# Designing a nanobody against a Vibrio Hpt domain

Our target was an Hpt domain-containing protein from Vibrio, possibly a single domain of the full protein. The site lay across helices, where hydrophobic side chains sat among polar and charged ones.

The target sequence: MSNTEFPILDQNVVDQVVSDTGIEILPLLIDSYLDESKIRLGNIAQAVESKDGETLEFEVHTLGSTSLAIGVEALGRLSRQIEHLCLEGKHDEAFALYPQVSELAERSHSALQTLKQGL

The starting nanobody: QVQLVESGGGLVQAGGSLRLSCAASRRTSSIMSMAWFRQAPGKEREFVAKILWLGDITTYGDSVKGRFTISRDKGKNTVYLQMDSLKPEDTAVYYCAALDGLSLSVRPESFDYWGQGTQVTVSS

A model of the two together, with the target as the first chain:
Amino acid sequence: MSNTEFPILDQNVVDQVVSDTGIEILPLLIDSYLDESKIRLGNIAQAVESKDGETLEFEVHTLGSTSLAIGVEALGRLSRQIEHLCLEGKHDEAFALYPQVSELAERSHSALQTLKQGL
Amino acid sequence: QVQLVESGGGLVQAGGSLRLSCAASRRTSSIMSMAWFRQAPGKEREFVAKILWLGDITTYGDSVKGRFTISRDKGKNTVYLQMDSLKPEDTAVYYCAALDGLSLSVRPESFDYWGQGTQVTVSS
Repeated sequence: MSNTEFPILDQNVVDQVVSDTGIEILPLLIDSYLDESKIRLGNIAQAVESKDGETLEFEVHTLGSTSLAIGVEALGRLSRQIEHLCLEGKHDEAFALYPQVSELAERSHSALQTLKQGL
Repeated sequence: QVQLVESGGGLVQAGGSLRLSCAASRRTSSIMSMAWFRQAPGKEREFVAKILWLGDITTYGDSVKGRFTISRDKGKNTVYLQMDSLKPEDTAVYYCAALDGLSLSVRPESFDYWGQGTQVTVSS
């Protein structure tokens, strides 16, 4: 996995979100992220299957933005890498990274569930 | 460059309804909340409504609570303000604002980006 250099969750970002919204809101934000990211991931899978680089670019941009905002660092960074490839017109390279996105998303979702349970 | 574009303003009779829209440019990748403010002539800018991008958590100003509804389009960087039971006191320029990050602040100085505004006029 090319993204093992970044943590699955960036605790500094999570702490900042708690500071800005309150700890009681965090479970709601996590649940919303899980629901939204599953939608994005489904659209990403479909875009890869149909070789739709434009849709892939949009969806990884969205997934990247929401991931980084809540502290899902590694998945957010991989999403940005794919977005960059799309913007450079390197769509086949972007498509080839999808299995890594799928695997990292599963780990990220599991980490978020664990975080929520410890609250 | 973030660009916010408001639309949907106009003239309406008291008791009527309007729906405002605010679209953010696609390149605004870090926007995680959007809000509406308003300013009547000779008055200070007043908070109207805010929505967080995650959880769809909403906050309303006391003067509009129960009459206005903020919502967003999950497929776009667009926020809406449904304004029902409009009163002459609701007459103002309505401004869209956006903030990078997940924050519950409703102070104008906490917002990073602002639109140019759209006029809403409620006649008696």

Every structure and binding verdict here came from computation, not experiment. Numbering ran sequentially along each chain, without an antibody scheme.

At the start, the nanobody's CDR1 loop met target F58, S65 and A69. CDR2 lay against target I25, L28, S32, Y33 and I70, CDR3 reached target T21, and framework residues R72 and K74 formed salt bridges with target E36. Each mutant was built on the running best and compared with it.

1. R26D/L54F ranked worse than the starting design. In CDR1, aspartate lost the arginine's contact with target F58. In CDR2, phenylalanine kept target Y33 and exchanged I70 for S32 and T66, with a backbone hydrogen bond to S32. Either change could have caused the setback.

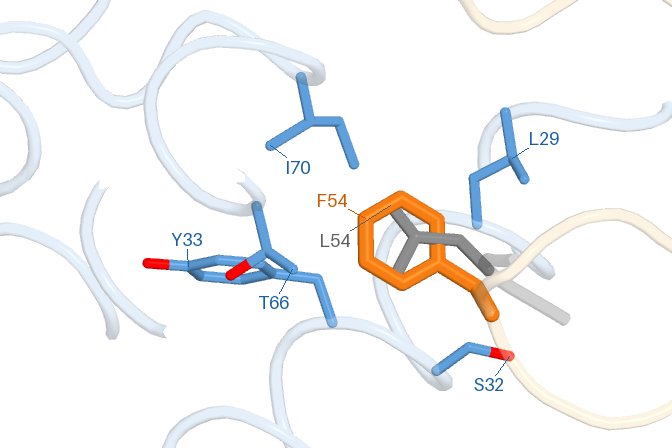
L54F near target S32, Y33, T66 and I70, with the old side chain gray, the new one orange and target residues blue. Dashes in these pictures mark polar contacts in a single prediction; a bond that most other predictions lack is treated as absent in the text.

2. G55L was strongly disfavored by the calculation. This CDR2 glycine had hydrogen-bonded through its backbone to target S32, and with leucine the nanobody could not be placed reliably. There was probably too little room for a bulky side chain.

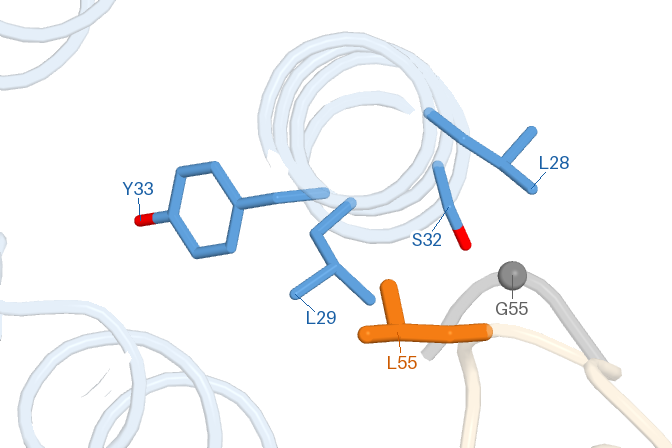
G55L laid onto the earlier pose, beside target L28, L29, S32 and Y33.

3. M32L/S103N underperformed in silico. M32 in CDR1 had rested against target A69, while S103 in CDR3 had grazed target D20 and T21. The mutant gave no dependable binding geometry, so contacts could not tell us which change hurt.

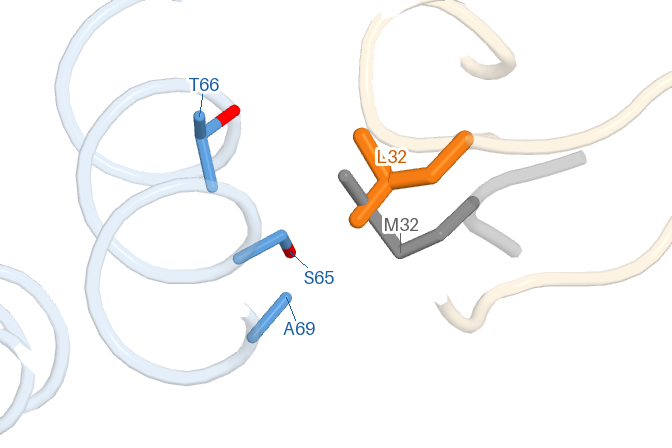
M32L with target S65, T66 and A69.

4. L54Q was predicted to bind far worse. Leucine had nestled against target Y33 and I70, whereas glutamine left the nanobody's placement uncertain. A polar amide was presumably a poor partner for that hydrophobic patch.

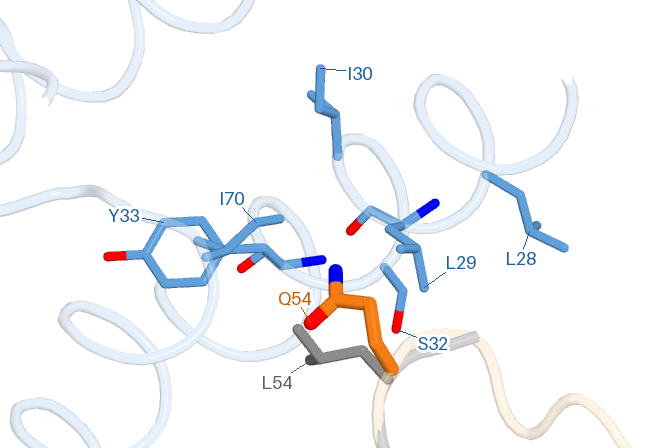
L54Q superimposed on the earlier pose, near target L29, S32, Y33 and I70.

5. L102I/P108E, both in CDR3, outperformed the start in silico and became the running best. Leucine had only brushed the target, but isoleucine settled against its V17, L29, A69 and I70. Branching closer to the backbone may have fitted this hydrophobic surface better. Position 108 made no lasting contact before or after, though an indirect contribution remained possible.

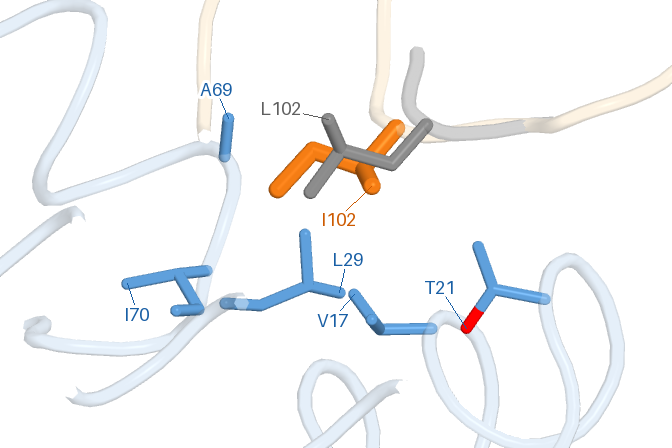
L102I among target V17, L29, A69 and I70.

6. With S30D the design ranked better, and the change was kept. Serine in CDR1 had scarcely reached target S65; aspartate hydrogen-bonded to it and formed a salt bridge with target R80. Those gains apparently outweighed losing the backbone hydrogen bond from binder S29 to target S65 and the framework salt bridges to target E36.

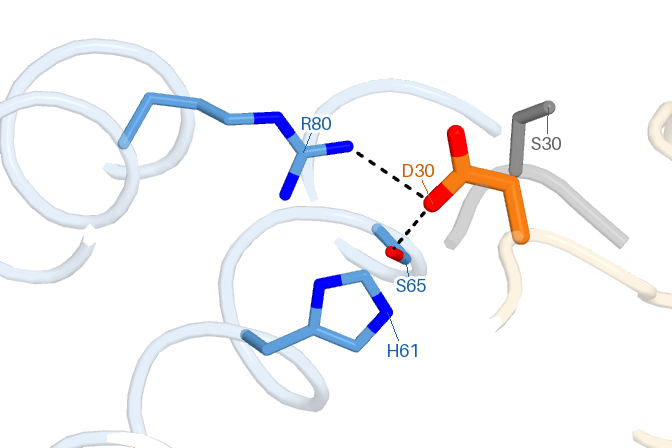
S30D with target H61, S65 and R80.

7. G55N/I57L/I102W was predicted to impair binding severely. In CDR2, asparagine touched target L29 but lost the backbone bond to S32, and residue 57 slipped off target L28 to skim I25. Tryptophan hydrogen-bonded to the backbone of target A69 but gave up V17 and I70. Crowding was plausible, though no single change could be blamed.

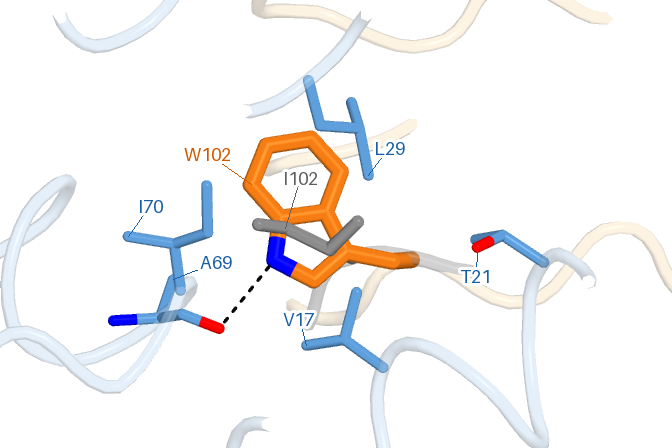
I102W among target V17, L29, A69 and I70.

8. L104I, in CDR3, ranked worse. Isoleucine preserved the main-chain hydrogen bond with target D20 and the contact with T21, and also reached I25. The contacts did not explain the loss, a reminder that touching more of the target need not help.

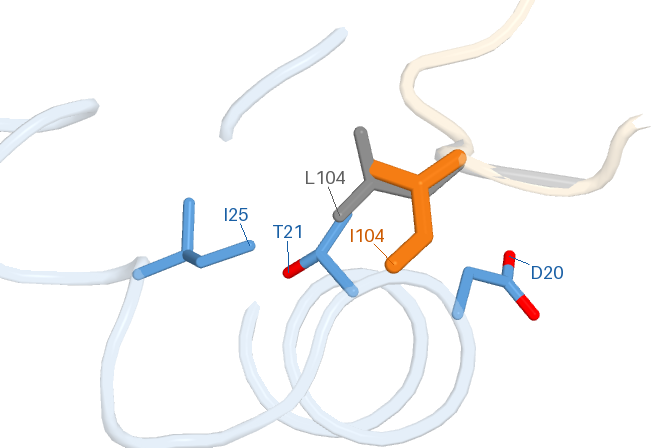
L104I beside target D20, T21 and I25.

9. M32Q was favored by the calculation and joined the running best. Methionine had leaned on target T66 and A69, and glutamine retained only A69. An amide may have suited the nearby hydroxyls of target S65 and T66, although no new hydrogen bond appeared in this mutant.

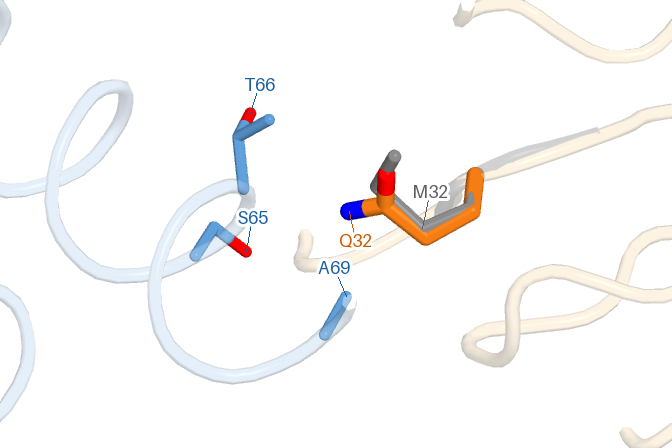
M32Q near target S65, T66 and A69.

10. D30E/L52S underperformed by a wide margin in silico. Glutamate lay against target H61 and lost aspartate's bonds to target S65 and R80, suggesting that length mattered as well as charge. Serine in CDR2, however, also lost a light touch on target L29. Elsewhere, binder S29 lost a backbone hydrogen bond to target H61, and binder L54 parted from target L29.

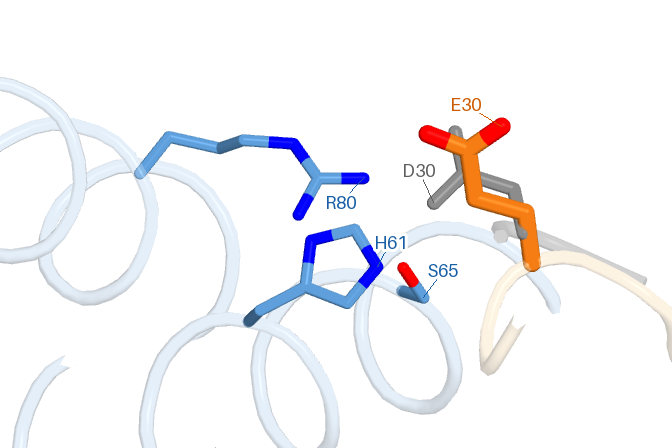
D30E with target H61, S65 and R80.

11. For L104Y/S105K, predicted binding was worse. Tyrosine kept leucine's contacts and added target I25, while its CDR3 neighbor turned a faint contact with target D20 into a salt bridge. Binder Q32 even gained a hydrogen bond to target S65. These apparent gains left the outcome unexplained.

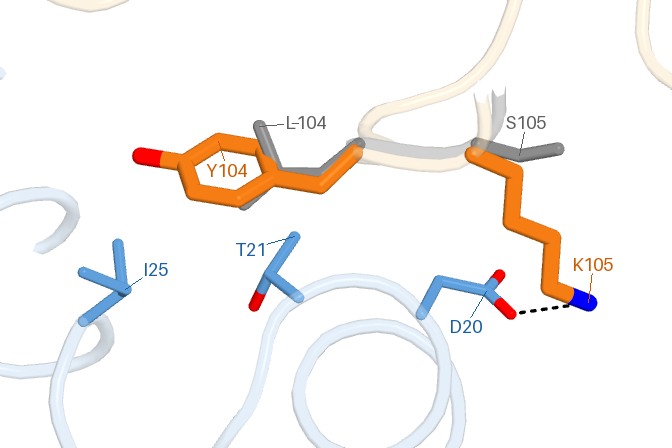
L104Y/S105K beside target D20, T21 and I25.

12. L54F, now on its own, ranked far worse. In the running best, leucine sat against target L29, S32 and Y33; phenylalanine yielded no trustworthy arrangement. Taken with the glutamine result, this suggested that the position needed both hydrophobicity and leucine's size and shape.

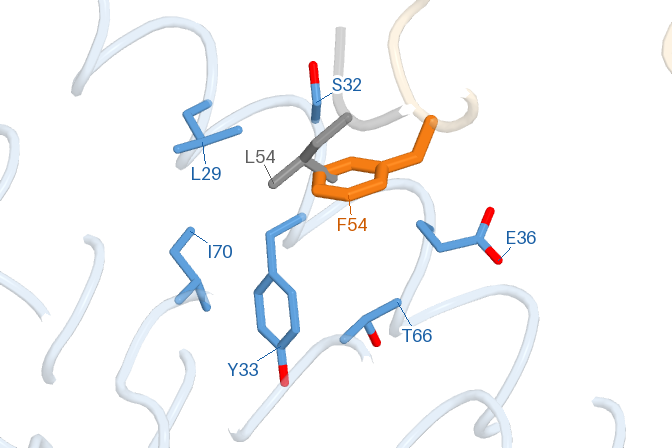
L54F near target L29, S32, Y33 and E36.

13. Q32L/I102L/S103N was heavily disfavored by the calculation. The original residues had touched target A69, the hydrophobic patch around V17, and D20, respectively, and the mutant found no convincing placement. It reversed the earlier change at 102 and repeated the L32 and N103 pairing of mutant 3, so the causes could not be separated.

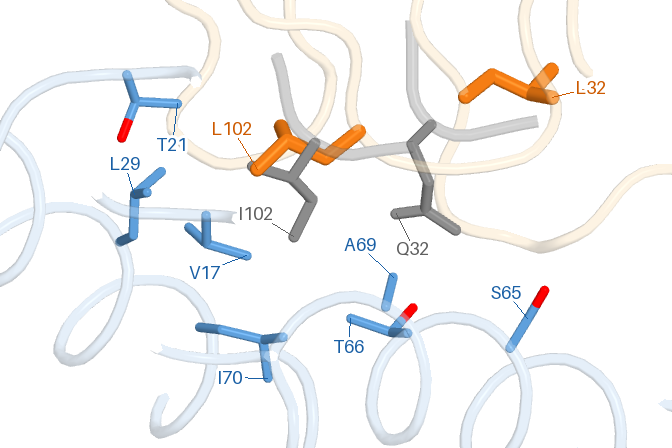
Q32L/I102L laid onto the earlier pose, with target V17, L29, T66, A69 and I70.

14. W53F/G55A/G101K was predicted to improve binding, and all three changes were carried forward. In CDR3, lysine formed a salt bridge with target D20 where glycine had made no stable contact. Alanine met target L28, replacing glycine's by then marginal contact with target S32. CDR2 residue 53 had no consistent partner either way, and binder Q32 gained a hydrogen bond to target S65. The salt bridge was an appealing explanation, but was not tested alone.

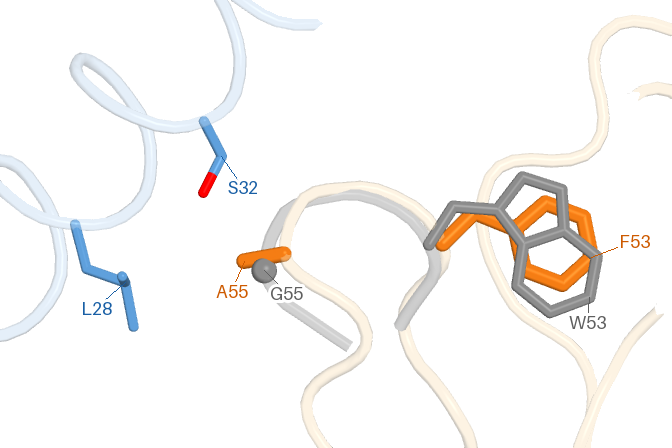
W53F/G55A with target L28 and S32.

15. L104H underperformed the running best in silico. Histidine kept both the main-chain bond with target D20 and the contact with T21, so the contacts offered no explanation. Along with isoleucine and tyrosine, it hinted at a preference for leucine's particular shape.

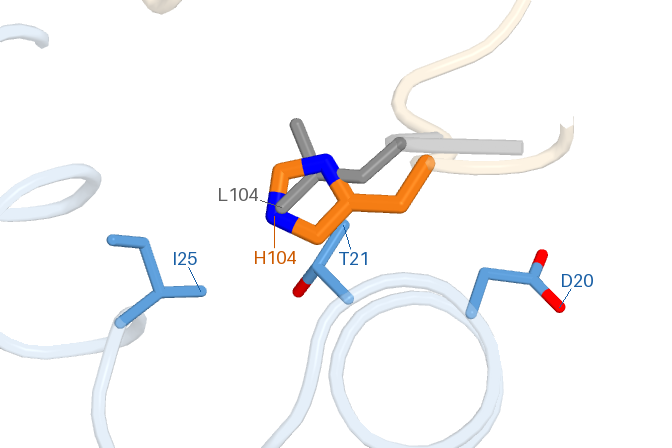
L104H beside target D20, T21 and I25.

16. A55G/L99V ranked about the same, leaving the running best in place. Glycine gave up target L28 for a glancing contact with S32, and CDR3 residue 99 had no regular partner before or after. Unless the changes offset each other, alanine's methyl group had probably contributed little to mutant 14.

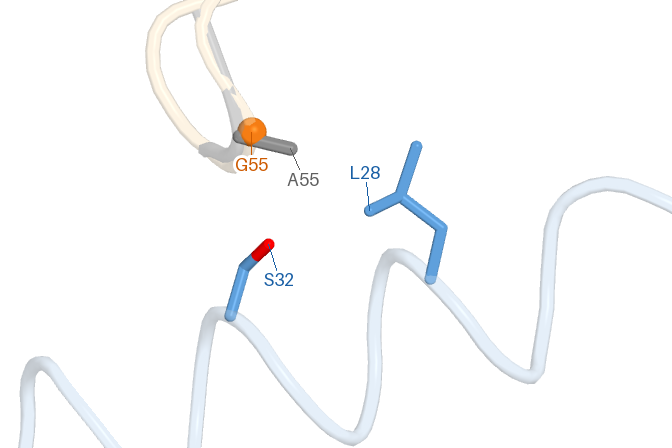
A55G with target L28 and S32.

The best design overall was mutant 14, which carried S30D/M32Q/W53F/G55A/G101K/L102I/P108E. It ranked far better than the start, and its interface was predicted with confidence.

Its sequence: QVQLVESGGGLVQAGGSLRLSCAASRRTSDIQSMAWFRQAPGKEREFVAKILFLADITTYGDSVKGRFTISRDKGKNTVYLQMDSLKPEDTAVYYCAALDKISLSVREESFDYWGQGTQVTVSS

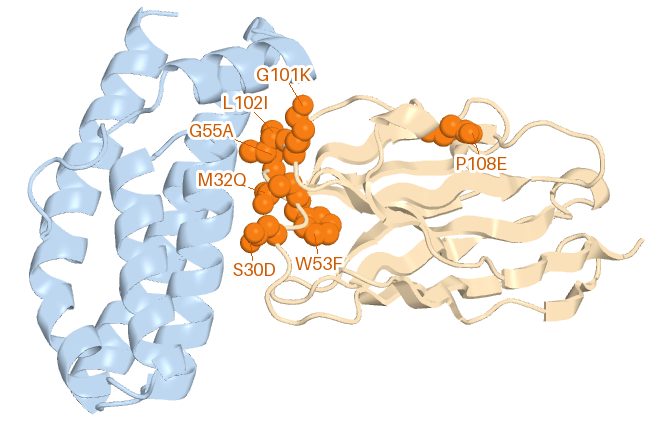
The final complex, with the target pale blue, the binder pale orange and side chains that differ from the start as orange spheres.

So what did this target want? In CDR1, the predictions favored polar partners: a short acid at 30 for target S65 and R80, and glutamine at 32 beside target S65 and A69. Binder residues 27 to 29 covered target F58 and H61, and framework K74 again paired with target E36. In CDR2, the preference was for leucine at 54 against target L29, S32 and Y33, and for glycine or alanine at 55, with binder I57 resting on target L28. In CDR3, the favored combination placed lysine at 101 and serine at 103 by target D20, isoleucine at 102 on target V17, A69 and I70, and leucine at 104 on target T21, its backbone bonded to that of D20.

The predictions argued against bulk at binder position 55, an amide or aromatic ring at 54, and every replacement tried at 104. Glutamate at 30, tryptophan at 102, and leucine at 32 with asparagine at 103 were also suspect, though seen only in combinations. Overall, the calculation favored well-placed charges and closely fitting aliphatic side chains over added bulk.